Researcher: The target is a TNase-like domain-containing protein from Comamonadaceae, possibly just one domain of it: MCTVTRVSDGDSLRALCPGLGGVTRIRLRGIDAPELRQRYGQQARQAVLALCQKQAIRIPARPARDRYQRVLADVHCGGVDVSLRLVQSGLAWVYRPTAAEYPRLVQAERRAQRARLGLWGDAHPVAPWTWRRQHANR

The starting design is a 66-residue minibinder: MQEEVDRREAQLIDYYADELTQAFRRELRENPGMSQAGIQRVAARLINEYDGKYQASVAEMKAALQ

Predicted complex (target, then binder):
Amino acid sequence: MCTVTRVSDGDSLRALCPGLGGVTRIRLRGIDAPELRQRYGQQARQAVLALCQKQAIRIPARPARDRYQRVLADVHCGGVDVSLRLVQSGLAWVYRPTAAEYPRLVQAERRAQRARLGLWGDAHPVAPWTWRRQHANR
Amino acid sequence: MQEEVDRREAQLIDYYADELTQAFRRELRENPGMSQAGIQRVAARLINEYDGKYQASVAEMKAALQ
Repeated sequence: MCTVTRVSDGDSLRALCPGLGGVTRIRLRGIDAPELRQRYGQQARQAVLALCQKQAIRIPARPARDRYQRVLADVHCGGVDVSLRLVQSGLAWVYRPTAAEYPRLVQAERRAQRARLGLWGDAHPVAPWTWRRQHANR
Repeated sequence: MQEEVDRREAQLIDYYADELTQAFRRELRENPGMSQAGIQRVAARLINEYDGKYQASVAEMKAALQ
């Protein structure tokens, strides 16, 4: 059991995790949210903040980590699947490399696209990985 | 101004994450054998305390910059 201490952006947060030795960086698995300076980045962050700030979350005792030592997790805040809520609202993209593991996220993304929710209301939405490439020299 | 504020906020975030971690570890060392409920109560108290310290430091930093 961890307690969320900070929401950094739409797919990154920090939590105090007694079982992991302290404040731990966590990356939401399955999605890629807009960067903070990208369109919808602040809205994605605020959606996660509203769901998760100071909420209890469950993290496995020996969680997977990326090469930056962030815990990779599926996170529920107040009973809400956070990655699913963001994708349903058009506030995050399905992360392509793990899409096969998340058929519900893929379906939610398609529905949000058809309904033009959130970022899908833009005529030419820019994916976070494309945005990062376009701003790599900054 | 905003780029400098963002940079200093990021530094304060890391500083207080480390301070919270150290305070929490200190409580565990000084109170061995706490129940799981006791550990959660200490965590909640320290989170609130260190959020307050972070917010105060952000306010002081912003006042000093303008």

Where does it sit?

Modeller: Mainly against the target's strands. In the binder's first helix, I13 and D14 meet target R6 and R14, A17 through R25 follow target G21 to V23, and F24 covers target L16 and P18. In the second, I39 meets target P18, I47 lies across target T3, T5 and L16, and Y54 hydrogen-bonds to target R6. No binder here has been made or tested; structures and binding effects alike are predictions.

Researcher: Would F24->V/Q40->W be an upgrade for binding?

Modeller: No, a large predicted downgrade, with no reliable placement on the target. Valine may be too short to cover target L16 and P18 as F24 does, though tryptophan also adds bulk where Q40 only grazes the target.

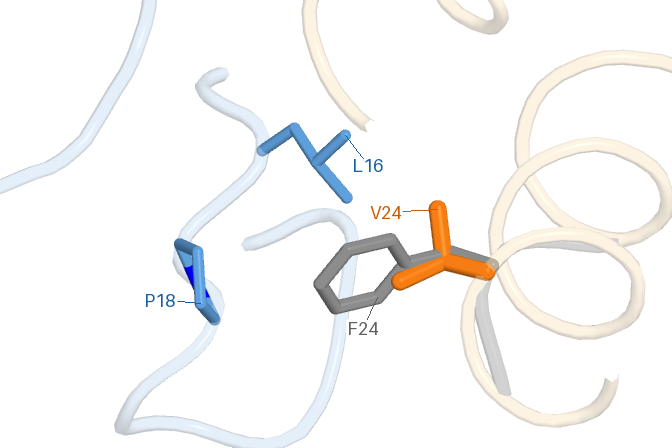
F24->V is overlaid on the earlier pose, with the old side chain gray, the new one orange, and target L16 and P18 blue. Dashes in these pictures mark polar contacts in a single prediction; the discussion ignores those that don't recur across predictions.

Researcher: Which way does M1->N/I13->T shift affinity?

Modeller: Upward, by prediction, so this becomes the working design. Binder position 1 makes no lasting contact either way. T13 keeps isoleucine's contacts with target R6 and R14 and adds a hydrogen bond to R6. A hydroxyl plausibly suits these arginines, but neither mutation is isolated.

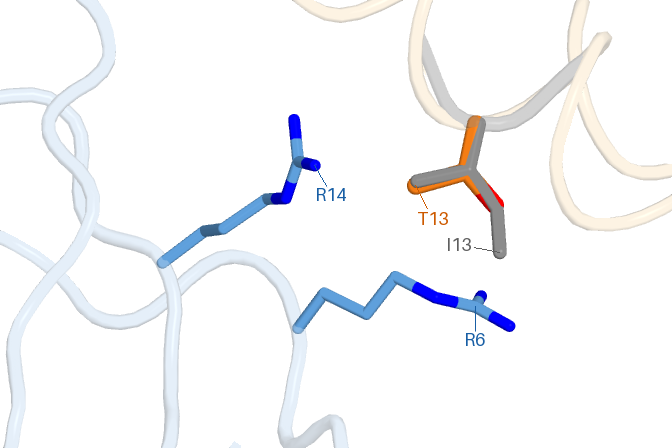
I13->T is shown with target R6 and R14.

Researcher: How does Q40->K/A43->M compare with the working design?

Modeller: It is predicted to bind better, and both mutations carry forward. K40 gives up glutamine's faint contacts. A43 hardly reaches target L16, whereas M43 settles against L16 and P18. Fuller coverage of this nonpolar patch is a likely explanation, though K40 may contribute.

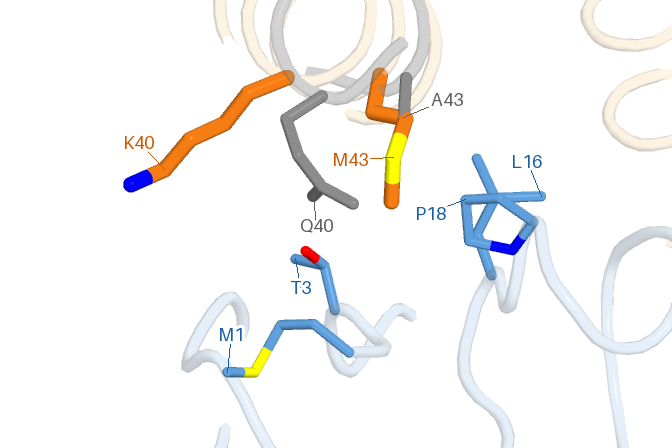
A43->M and Q40->K are shown with target M1, T3, L16 and P18.

Researcher: Is binding impaired by A17->L/I39->V?

Modeller: Yes, predicted binding is weaker. L17 keeps alanine's contact with target V23 and reaches target R14, but binder T13 loses its contact with that arginine, suggesting crowding. V39, like I39, only brushes target P18.

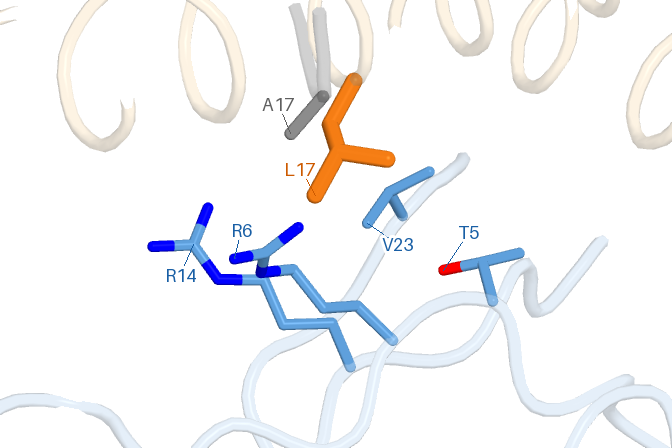
A17->L is shown with target T5, R6, R14 and V23.

Researcher: Suppose we swap in D6->E/M43->L. Is that an upgrade?

Modeller: No, the prediction is a steep downgrade, and the pose becomes uncertain. Binder D6 is marginal, near target R37. Branched leucine may fit target L16 and P18 less well than flexible methionine, but the mutations can't be separated.

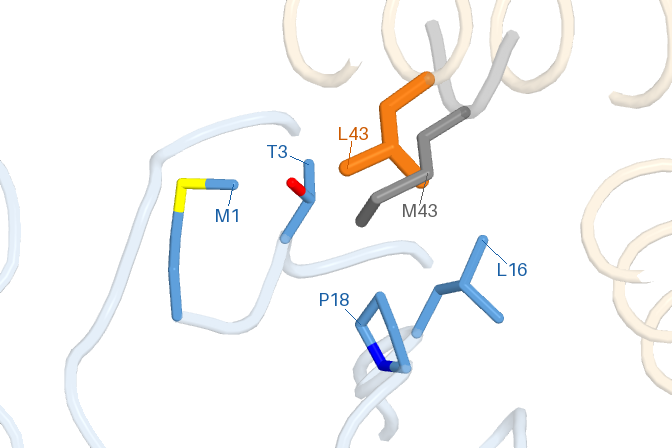
M43->L is shown with target M1, T3, L16 and P18.

Researcher: In which direction does A17->V/R25->D move affinity?

Modeller: Sharply downward in the prediction, leaving no dependable pose. Valine adds branching against target V23 and favors helices less than alanine. Aspartate is short and acidic, so it probably can't replace R25's hydrogen bond to the target G21 backbone.

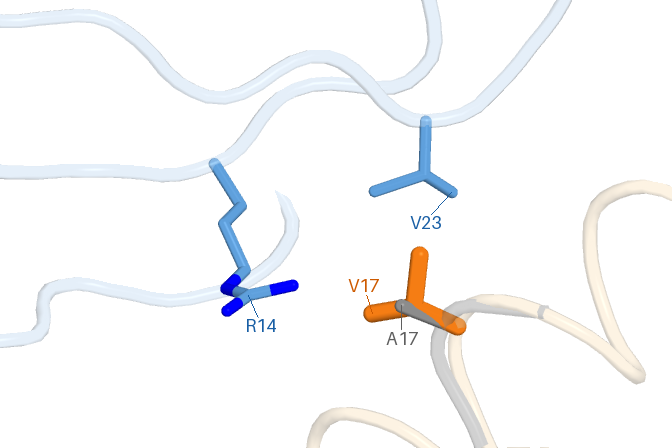
A17->V is overlaid on the earlier pose beside target R14 and V23.

Researcher: How does the binder fare after E3->R/M43->R?

Modeller: It is expected to bind far worse than the working design, and its position is unresolved. R43 would bring charge to nonpolar target L16 and P18. Binder E3 lies at the fringe, near target R37 and R138, which could repel another arginine.

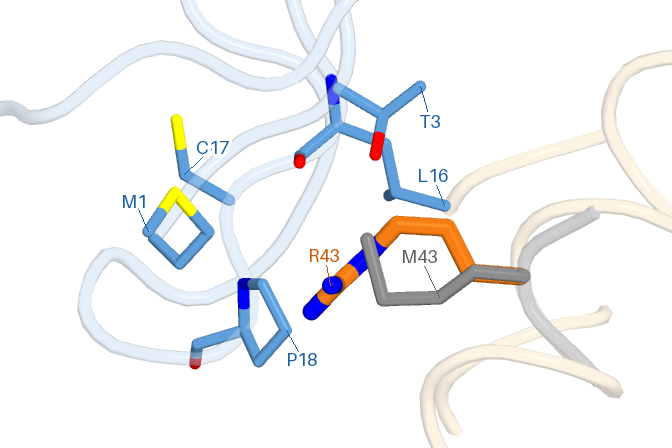
M43->R is overlaid on the earlier pose beside target M1, T3, L16, C17 and P18.

Researcher: Does T13->E/F24->W impair binding?

Modeller: No, predicted binding is preserved, but the working design stays. E13 still touches target R6, trading the hydrogen bond there for one to target S8 and a salt bridge with target R14. W24 covers target L16 and P18 as phenylalanine does, and binder L20 gains contact with target T5.

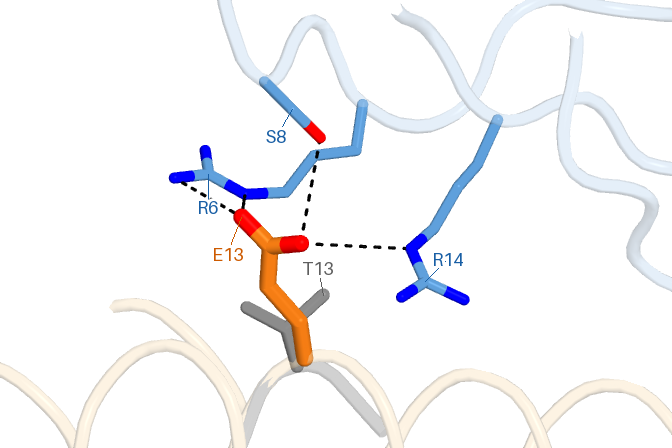
T13->E is shown with target R6, S8 and R14.

Researcher: Would T21->S/Y54->F be an upgrade?

Modeller: More of a wash, as modelled, so it isn't kept. S21 retains threonine's contact with target G22 and its hydrogen bond to the V23 backbone. F54 still leans on target R6, but neither it nor binder T13 now hydrogen-bonds there, suggesting those bonds are dispensable.

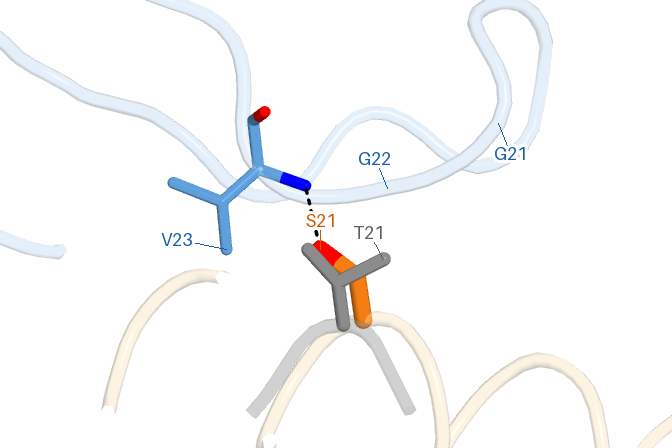
T21->S is shown with target G21, G22 and V23.

Researcher: Where does I39->M/I47->M take affinity?

Modeller: Far down, by prediction, with no trustworthy pose. I39 is peripheral, while I47 spans target T3, T5, L16 and K54. Losing isoleucine's compact, branched shape there seems the likelier cause.

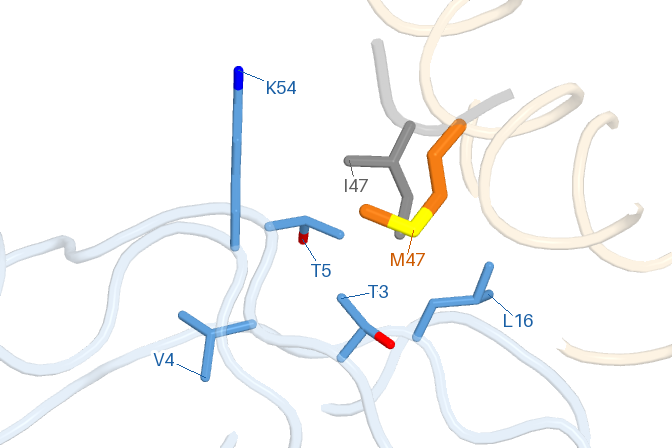
I47->M is shown with target T3, V4, T5, L16 and K54.

Researcher: How does T13->E/T21->F measure up to the working design?

Modeller: Its predicted binding is much worse, and no clear pose emerges. E13 is tolerated alongside W24, so suspicion falls on F21. It replaces the hydroxyl that bonds to the target V23 backbone with a bulky ring beside target G22.

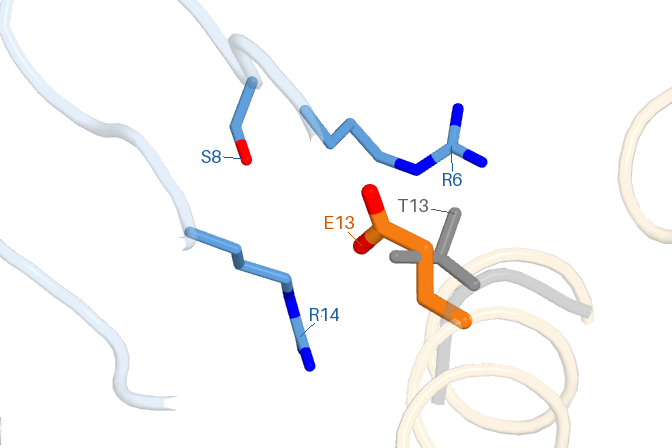
T13->E is shown with target R6, S8 and R14.

Researcher: Is binding impaired by T13->K/F24->I?

Modeller: Yes, severely in the prediction, and the placement is unreliable. Lysine would put positive charge beside target R6 and R14, while isoleucine removes the ring covering target L16 and P18. Either could be responsible.

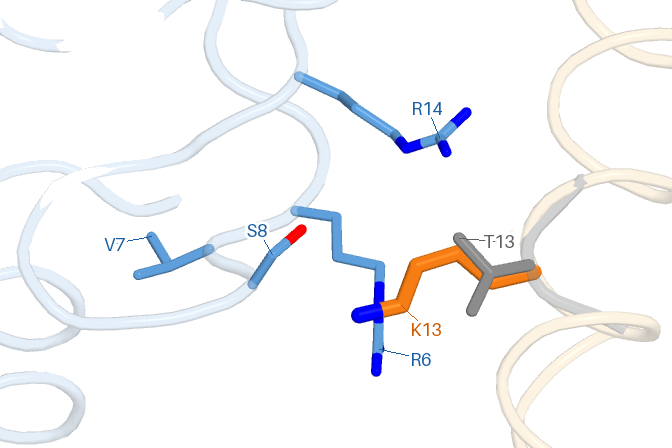
T13->K is overlaid on the earlier pose beside target R6, V7, S8 and R14.

Researcher: Suppose we make R25->K/D51->W. Is that an upgrade?

Modeller: No, a major computed downgrade, without a settled pose. Lysine keeps R25's charge but may miss its hydrogen bond to the target G21 backbone. Tryptophan replaces a small acid that skims target K54, and may not fit.

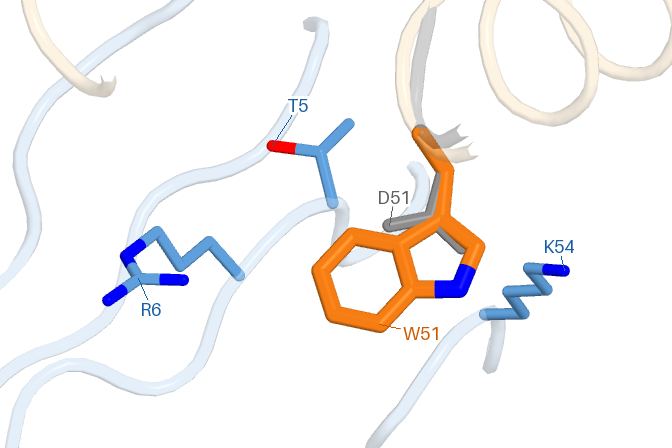
D51->W is overlaid on the earlier pose beside target T5, R6 and K54.

Researcher: Which way does T13->I/Y54->F shift affinity?

Modeller: Neither way; predicted affinity is about unchanged, and the working design stands. Both residues lose their hydrogen bonds to target R6 but remain against it, and I13 also touches target R14. This weakens the idea that T13's hydrogen bond explains the gain from M1->N/I13->T.

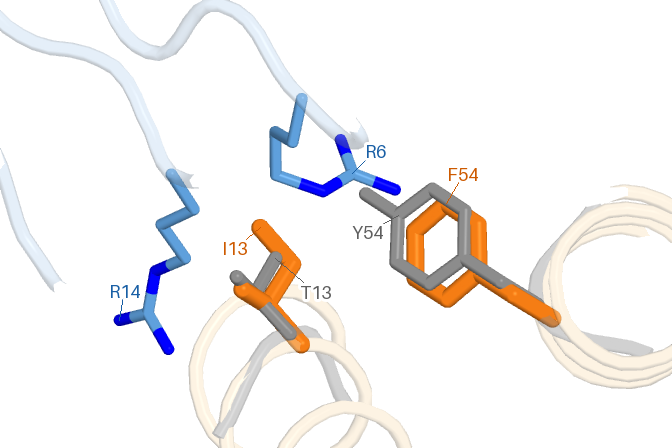
T13->I and Y54->F are shown with target R6 and R14.

Researcher: How does L20->M/M43->F compare with the working design?

Modeller: It is predicted to bind far worse, with its docking in doubt. L20 rests against target V23, and M43 against target L16 and P18. Both replacements are nonpolar, so the trouble may be shape.

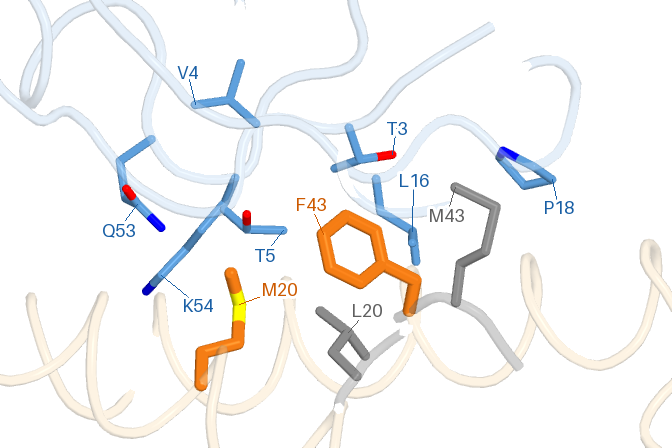
M43->F and L20->M are shown with target T3, V4, T5, L16, P18, Q53 and K54.

Researcher: Does I39->L/M43->F impair binding?

Modeller: Yes, heavily, as modelled. F43 still meets target L16 and P18, and L39 loses only a glancing contact with P18, so the contacts don't explain a drop this large. F43 is shared with the previous design, which makes it suspect.

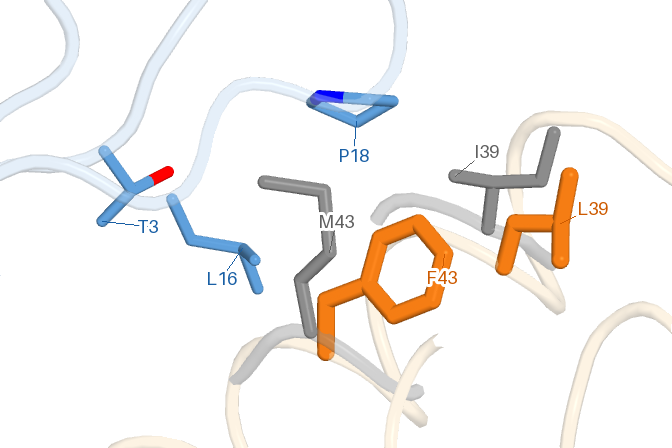
M43->F and I39->L are shown with target T3, L16 and P18.

Researcher: Would M43->H/Y54->T be an upgrade?

Modeller: No, a large predicted downgrade, with no convincing pose. Histidine brings a polar ring to target L16 and P18, and threonine removes the aromatic ring lying against target R6. Both could cost useful contact.

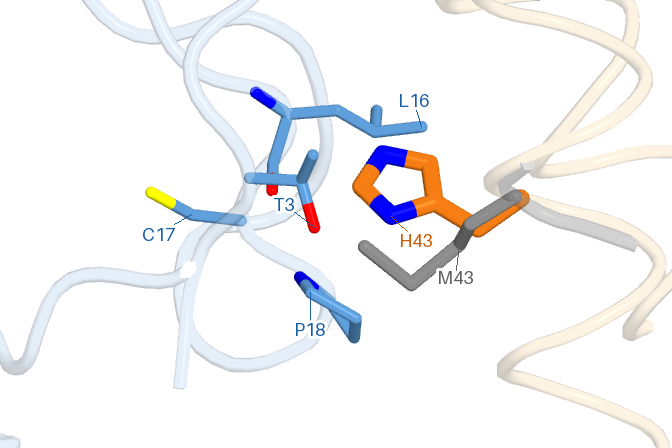
M43->H is overlaid on the earlier pose beside target T3, L16, C17 and P18.

Researcher: Which design is best overall?

Modeller: The one carrying M1->N/I13->T/Q40->K/A43->M. It is predicted to bind far better than the start, with a confidently modelled interface: NQEEVDRREAQLTDYYADELTQAFRRELRENPGMSQAGIKRVMARLINEYDGKYQASVAEMKAALQ

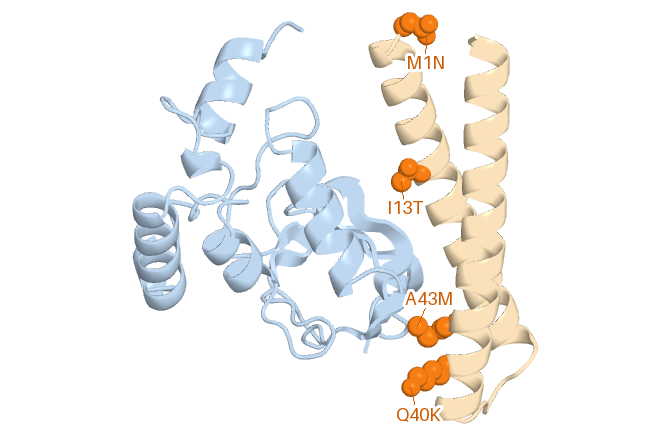
The final complex shows the target in pale blue, the binder in pale orange, and side chains that differ from the start as orange spheres.

Researcher: What does this target want from a binder?

Modeller: The predictions favor well-fitted nonpolar coverage around target L16 and P18: phenylalanine or tryptophan at binder position 24, methionine at 43 and isoleucine at 47. Along target G21 to V23, they favor keeping small A17, nonpolar L20, threonine or serine at 21, and R25, with the last two positions hydrogen-bonding to the backbone.

Near target R6 and R14 there is more freedom. Binder position 13 accepts threonine, glutamate or isoleucine, and 54 takes tyrosine or phenylalanine. The binder's D14 salt bridge to target R14 and N48 hydrogen bond to target K54 are present but unprobed.

The predictions disfavor positive charge near the target's arginines, extra bulk at binder positions 17, 21 and 51, smaller aliphatic residues at 24, and leucine, rings or charge at 43. Since the mutations come in pairs, each single-position preference remains an inference.